# Side-chain changes in a minibinder against a HicB-like antitoxin

This site poses a mixed chemical problem: a binder has to cover exposed hydrophobic side chains on a strand and neighboring helix while accommodating the aspartates and glutamates around them. The target was a HicB-like antitoxin domain-containing protein from Chroococcales, and the binder was a 78-residue helical miniprotein.

Target sequence: MPTLPIFFFNMITYIATIHKDKDSDYGVQFYDFPGCISAGESIEEAKMMAKEALIGHINLMVTDGDVIPTPSTLESILKDKDYQDAVAFTTVEISEAILTNENLYVKNM

Starting binder: QISKSVERFIFELYNSFEALFRKQPFSKRLRQQIENAFEEALEKTSHLPDDVQQKLLEKAYRRMIVTINLYMDARKRR

Structure prediction before any mutation:
């Protein structure tokens, strides 16, 4: 049983879409986070890079006091023509704690 | 519809970004995503006072720099 305000944090899952042109790396983007992008030379690398990019982007949003969007479903994402050419997707799980200043409070203890 | 002050500011951000990453072998897709992100930020903030708009554009720029540096760091490990 935890003895601090380290609660049982829920995981929140966002979807990264992975795109490729014939002469390019695998590009990563997030429907819920415009401007949160990355890339990899393989699908596996792109999936790893997606998580790092999202964590970094969310940390900056939290520091700025921005509202973190709720995750969109894959069905909703694929209705957007800009995302229909994705060659793959992956889920990225984020701890609910990273979405609030509680992460900073716990870290400073 | 963009003020001259904001136009100069976003132009300087683009130039700074290009100077940092001009020699990187980014895919066409990644480069287009970067450009689209700046363009979207400009459009979403076009109705705001110049100082507010510039703060939000700087925020977008800072986030993009962090994102690209993480990408480049991972590539260096290869």
């Amino acid at each position: 049983m935890p003895t601090l305000p380290i609660f049982f944090f829920n995981m929140i899952t966002y979807i990264a879409t992975i795109h490729k042109d014939k002469d390019s790396d695998y590009g990563v983007q997030f429907y819920d986070f415009p401007g949160c992008i990355s890339a990899g030379e393989s699908i596996e690398e792109a999936k790893m890079m997606a998580k790092e990019a999202l964590i970094g982007h969310i940390n900056l949003m939290v520091t700025d006091g921005d509202v973190i969007p709720t995750p969109s479903t894959l069905e909703s994402i694929l209705k957007d023509k800009d995302y229909q050419d994705a060659v793959a997707f992956t889920t990225v799980e984020i701890s609910e704690a990273i979405l609030t200043n509680e992460n900073l409070y716990v870290k400073n203890m | 519809q963009i003020s001259k002050s904001v136009e100069r500011f976003i132009f300087e951000l683009y130039n700074s970004f290009e100077a940092l990453f001009r020699k990187q072998p980014f895919s066409k897709r990644l480069r287009q995503q970067i450009e689209n992100a700046f363009e979207e930020a400009l459009e979403k903030t076009s109705h705001l006072p110049d100082d507010v708009q510039q703060k939000l554009l700087e925020k977008a720029y800072r986030r993009m720099i962090v994102t690209i540096n993480l990408y480049m760091d991972a590539r260096k490990r290869r």

All structures were computed, as was every verdict on whether binding rose, fell or held, and nothing was measured. Each trial was compared with the baseline, meaning the best design up to that point. Changes always name binder residues.

## Trial 1: R62Y and Y71F

On helix 3, R62 formed a salt bridge with target D64, and Y71 lay against target A39 and M49. This variant's predicted binding was far weaker than the baseline's. No reliable pose emerged, so neither the lost charge nor the lost hydroxyl could be singled out.

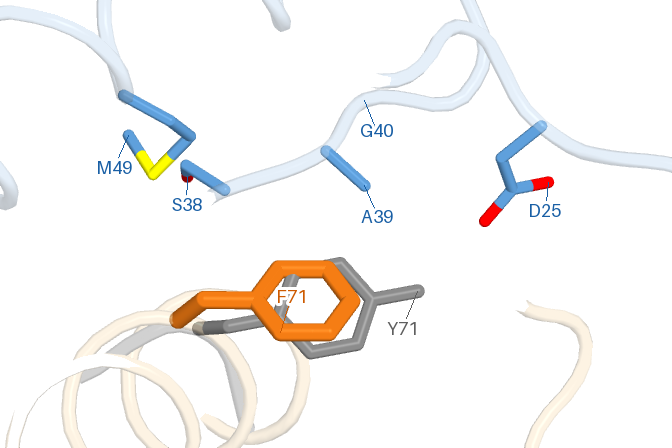
Y71F near target D25, A39 and M49, with the old side chain gray, the new one orange and target residues blue. Dashes in these pictures mark polar contacts in a single prediction; only those that persist from model to model count as bonds in the text.

## Trial 2: R62W and R78W

R62 paired with target D64, while the terminal R78 grazed target E45. For this pair, predicted binding was lower. W62 only brushed target L60, and W78 rested on target E45 and M48. Removing positive charges beside acidic residues may have outweighed the new packing.

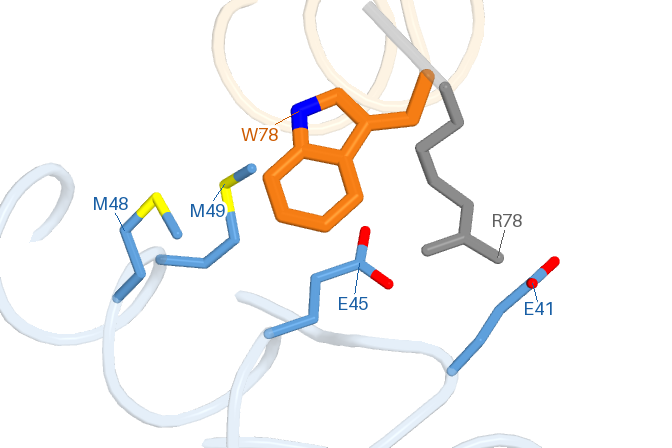
R78W with target E41, E45, M48 and M49.

## Trial 3: I34A

I34, on helix 2, packed against the target's strand residue I37. Under I34A, predicted affinity moved upward, and this became the baseline. Alanine hardly reached target I37, but binder T67 gained a hydrogen bond to that residue's backbone. Less bulk plausibly let the binder settle against the strand.

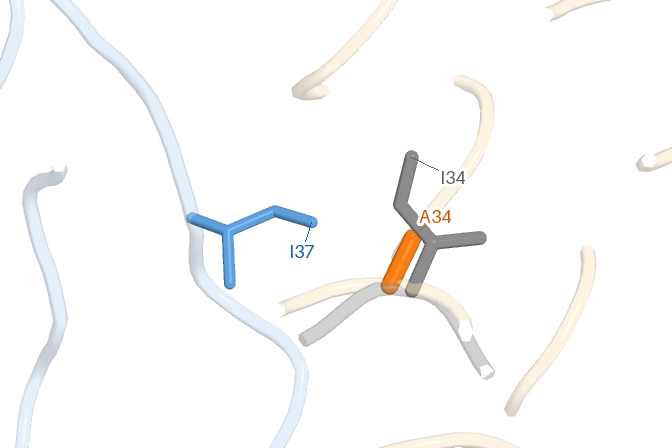
I34A beside target I37.

## Trial 4: L30F

L30, also on helix 2, covered target I37 and S38. L30F probably left the binder holding less tightly, according to the prediction. The ring additionally reached target A39, but binder R63 lost target H57, and T67 lost its hydrogen bond and its packing on target A53. A rigid ring may have disturbed the seating of helix 3.

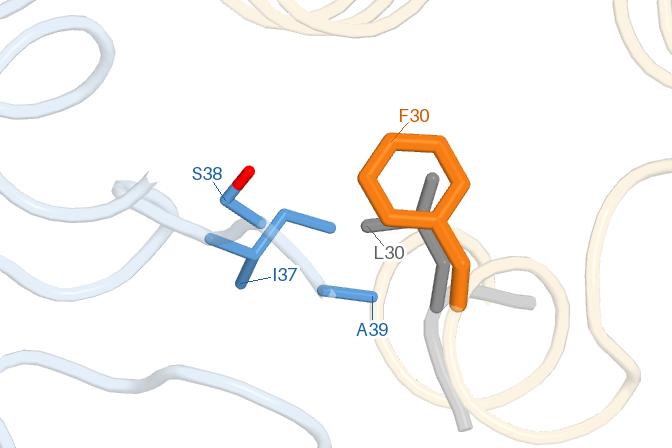
L30F against target I37, S38 and A39.

## Trial 5: L30M

The same leucine, over target I37 and S38, became methionine. Introduced into the binder, L30M gave a predicted affinity that was about conserved, and leucine stayed. Methionine also reached target A39 and cost the same T67 contacts, yet R63 kept target H57. A flexible chain seemed easier to accommodate than a ring.

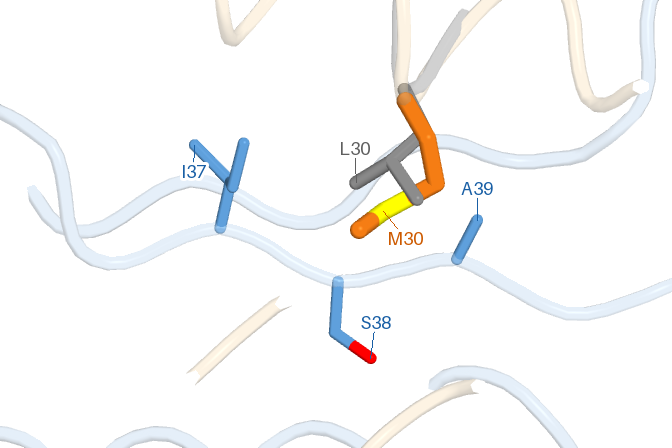
L30M against target I37, S38 and A39.

## Trial 6: A37V and R78K

Binder A37, on helix 2, skimmed target G35, and R78 in this baseline formed salt bridges with target E41 and E45. Together, the changes improved predicted affinity and were carried forward. V37 packed on target P34, while K78 barely met target E41. The pose shifted, bringing binder F21 onto target I37 and binder P25 into a backbone hydrogen bond with target D25. Better hydrophobic coverage may explain the gain, though neither change was tested alone.

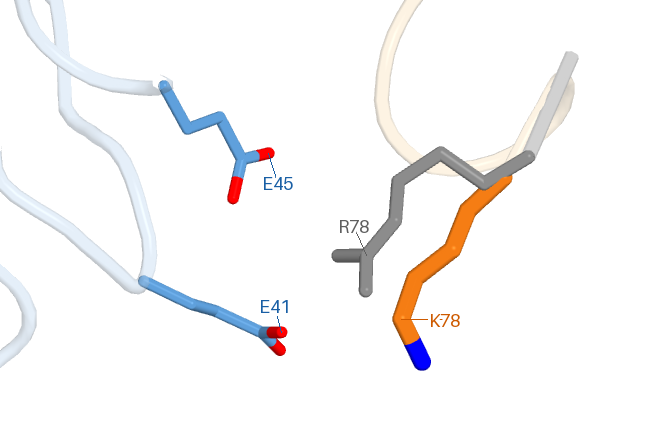
R78K near target E41 and E45.

## Trial 7: Q33M

Q33, on helix 2, hydrogen-bonded to target Q29 and Y83. This variant's modelled binding was on par with the baseline's, and it was not adopted. Methionine spread over target G27, V28, Q29 and I37 in a shifted pose that lost the F21 and P25 contacts. New packing apparently offset the losses.

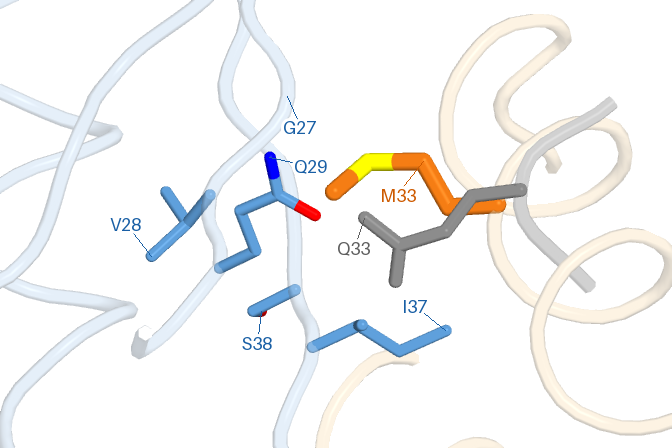
Q33M with target G27, V28, Q29 and I37, the old binder overlaid on the new pose.

## Trial 8: A74P

A74, late in helix 3, sat against target M49. For A74P, predicted binding was much lower. Proline made no lasting contact, and binder Y71 also left target M49. Lacking a backbone NH, proline likely distorted the helix.

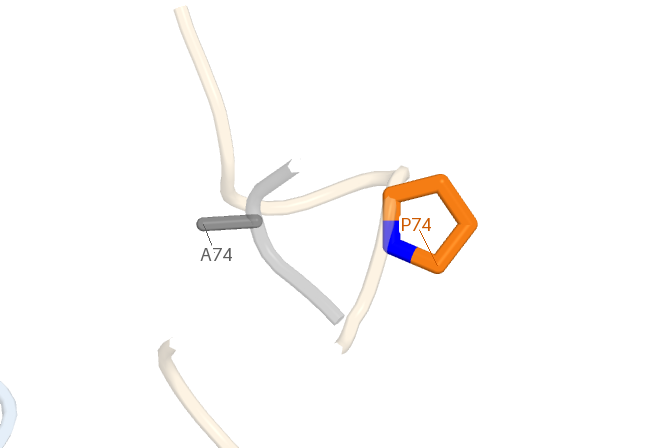
A74P, with the old binder overlaid on the new pose and no target residue close enough to draw.

## Trial 9: I68Y

I68, on helix 3, packed on target I37. Under I68Y, computed affinity moved downward. Tyrosine found no stable contact, suggesting that it was too large to take over isoleucine's fit.

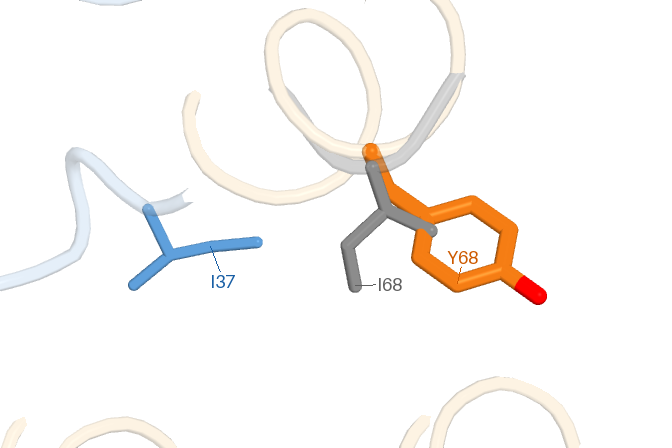
I68Y beside target I37.

## Trial 10: K78T

The terminal K78 only grazed target E41. K78T was predicted to leave the binder holding less tightly. Threonine made no steady contact, and binder Q33 lost its hydrogen bonds. A long, positive side chain may suit this acidic edge even when loosely paired.

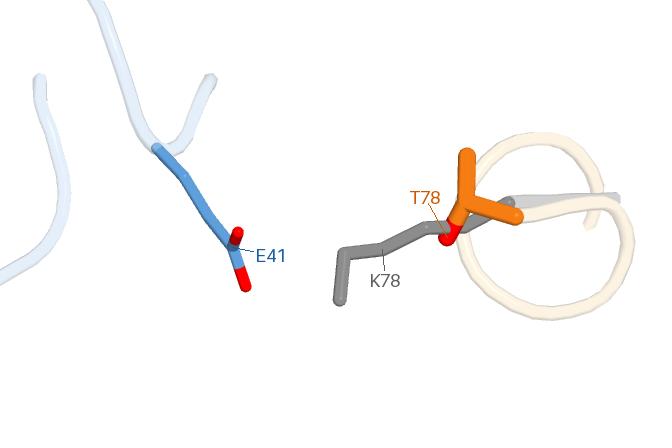
K78T near target E41.

## Trial 11: K59R

K59, on helix 3, lay against target D64 and formed a salt bridge with target D66. Introducing K59R gave an improved predicted affinity and a new baseline. Arginine both packed on and paired with target D64, perhaps a better geometry for its broad guanidinium group.

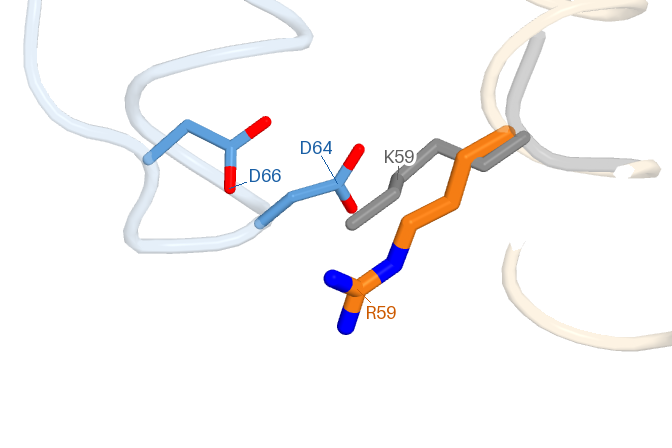
K59R with target D64 and D66.

## Trial 12: T67A

T67, midway along helix 3, touched target C36 and A53 and hydrogen-bonded to the backbone of target I37. The change weakened predicted affinity. Alanine merely packed on target I37, while binder I68 lost that residue and Y71 lost target M49. Threonine's hydroxyl and methyl together probably helped seat the helix.

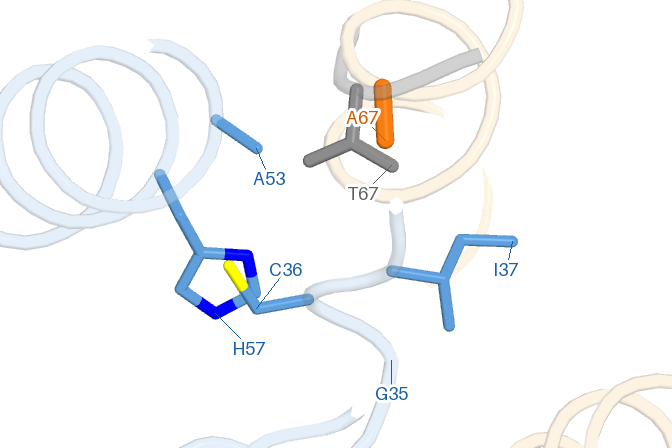
T67A among target G35, C36, I37, A53 and H57.

## Trial 13: Q33M and K78R

Q33 hydrogen-bonded to target Q29 and Y83, and K78 now formed salt bridges with target E41 and E45. This variant's predicted binding was weaker than the baseline's. M33 packed as in trial 7, the F21 and P25 contacts again disappeared, and R78 made no steady contact. Since Q33M alone had been neutral, suspicion fell on K78R, although that earlier baseline differed.

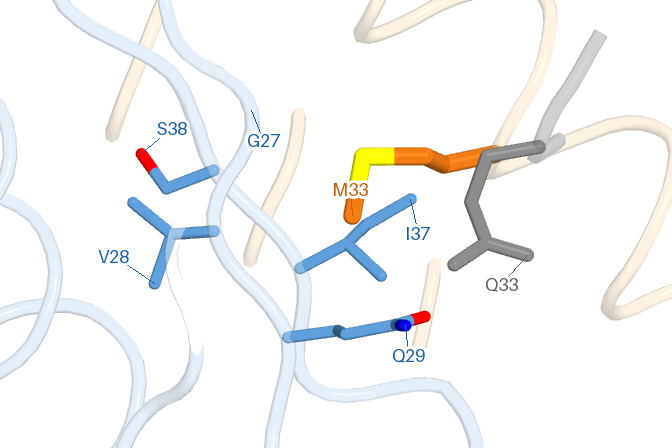
Q33M with target G27, V28, Q29 and I37, the old binder overlaid on the new pose.

## Trial 14: R63L

R63, on helix 3, lay across target H57, L60 and M61 and formed salt bridges with target D64 and D66. For R63L, predicted binding was far lower. Leucine kept the packing but lost the salt bridges, and the pose shifted. The charged tip thus appeared to matter greatly.

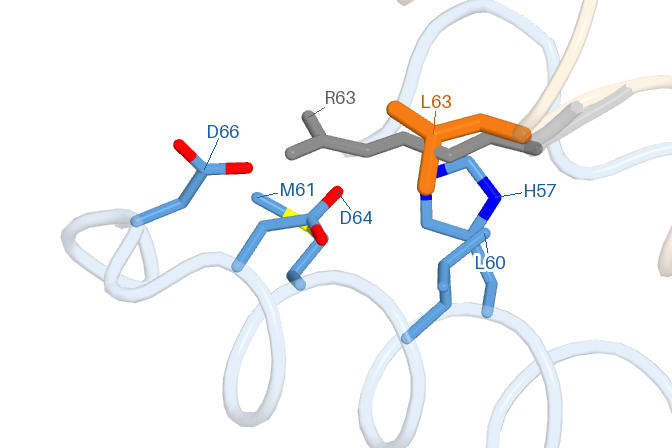
R63L with target H57, L60, M61, D64 and D66.

## Trial 15: V37N

Binder V37 rested on target P34. Under V37N, modelled affinity moved sharply downward. Asparagine touched target G35 instead, and the F21 and P25 contacts vanished. A polar amide was likely a poor replacement against the nonpolar proline ring.

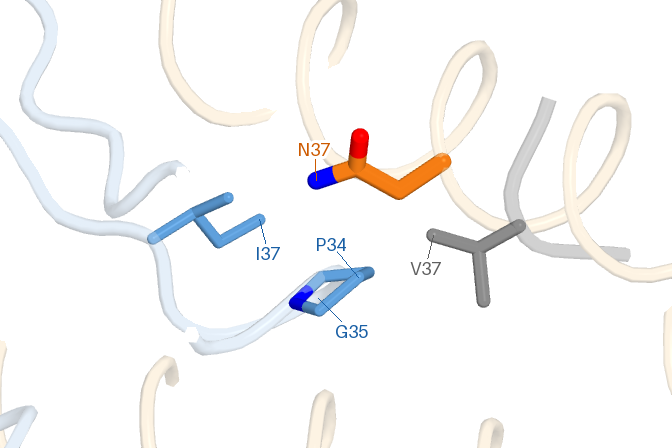
V37N near target P34, G35 and I37.

## Trial 16: F21K

F21, on helix 1, packed against target I37. F21K was predicted to leave the binder holding far less tightly. Lysine found no steady partner, while binder P25 lost target D25 and binder F26 lost target A39. The ring may have both covered the strand and supported the following loop.

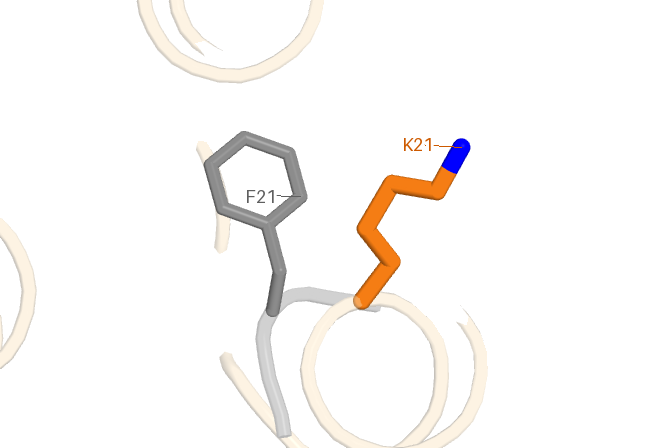
F21K, with the old binder overlaid on the new pose and no target residue close enough to draw.

## Trial 17: R59Q

R59 packed on and paired with target D64. Introducing R59Q roughly conserved predicted affinity, and arginine stayed. Glutamine kept the packing without the salt bridge, so charge alone could not explain arginine's earlier advantage over lysine.

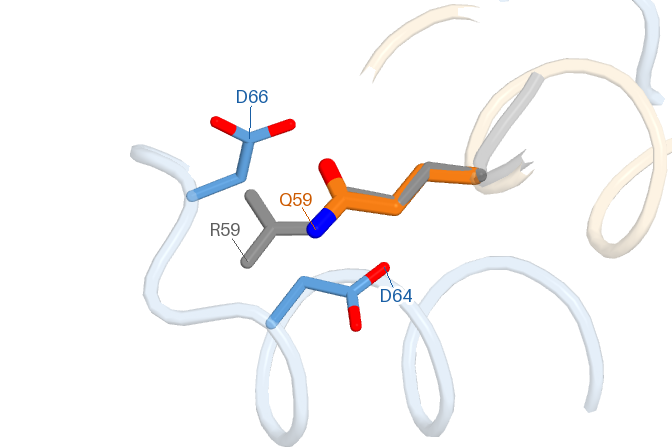
R59Q with target D64 and D66.

## Trial 18: F26K and K78R

F26, in the loop after helix 1, covered target A39, while K78 paired with target E41 and E45. The combination greatly weakened predicted affinity. K26 only brushed target D21, and the F21 and P25 contacts were lost. R78 retained the salt bridges, making the missing ring the likelier cause, though F26K was not tested alone.

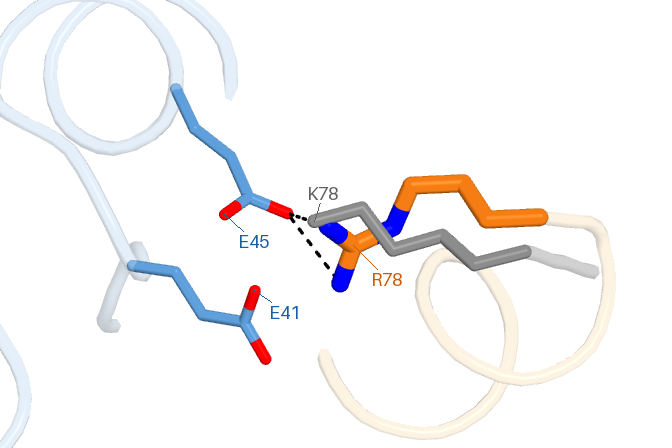
K78R with target E41 and E45.

## What this target wants from a binder

The best design came from trial 11 and carried I34A, A37V, K59R and R78K. It was predicted to bind far better than the starting design, with a confidently modelled interface.

Final binder: QISKSVERFIFELYNSFEALFRKQPFSKRLRQQAENVFEEALEKTSHLPDDVQQKLLERAYRRMIVTINLYMDARKRK

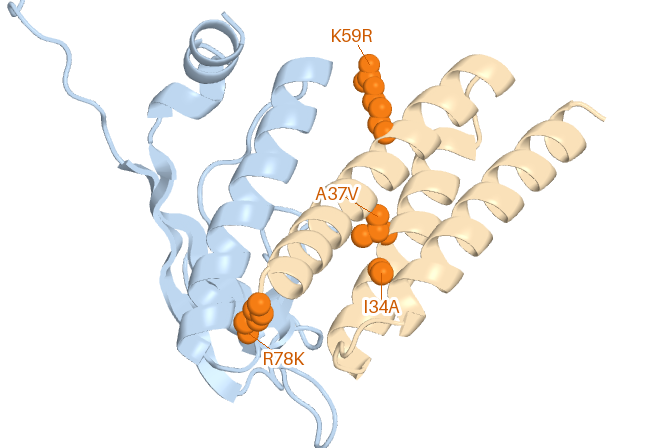
The final complex, with the target pale blue, the binder pale orange and side chains differing from the start as orange spheres.

The predictions favored a closely fitted hydrophobic center. Binder F21, L30 and I68 covered target I37, with a small alanine at binder position 34 and threonine at 67 bonding to the strand's backbone. Binder V37 suited target P34, while binder F26, Y71 and A74 covered target A39 and M49.

At the acidic rim, they favored arginine at binder position 63, facing target D64 and D66, and lysine at 78, facing target E41 and E45. Binder position 59 accepted arginine or glutamine, 33 glutamine or methionine, and 30 leucine or methionine.

They argued against aromatic rings at binder positions 30 and 68, proline at 74, polar replacements at 21, 37 and probably 26, and removing the hydroxyl at 67 or the charge at 63.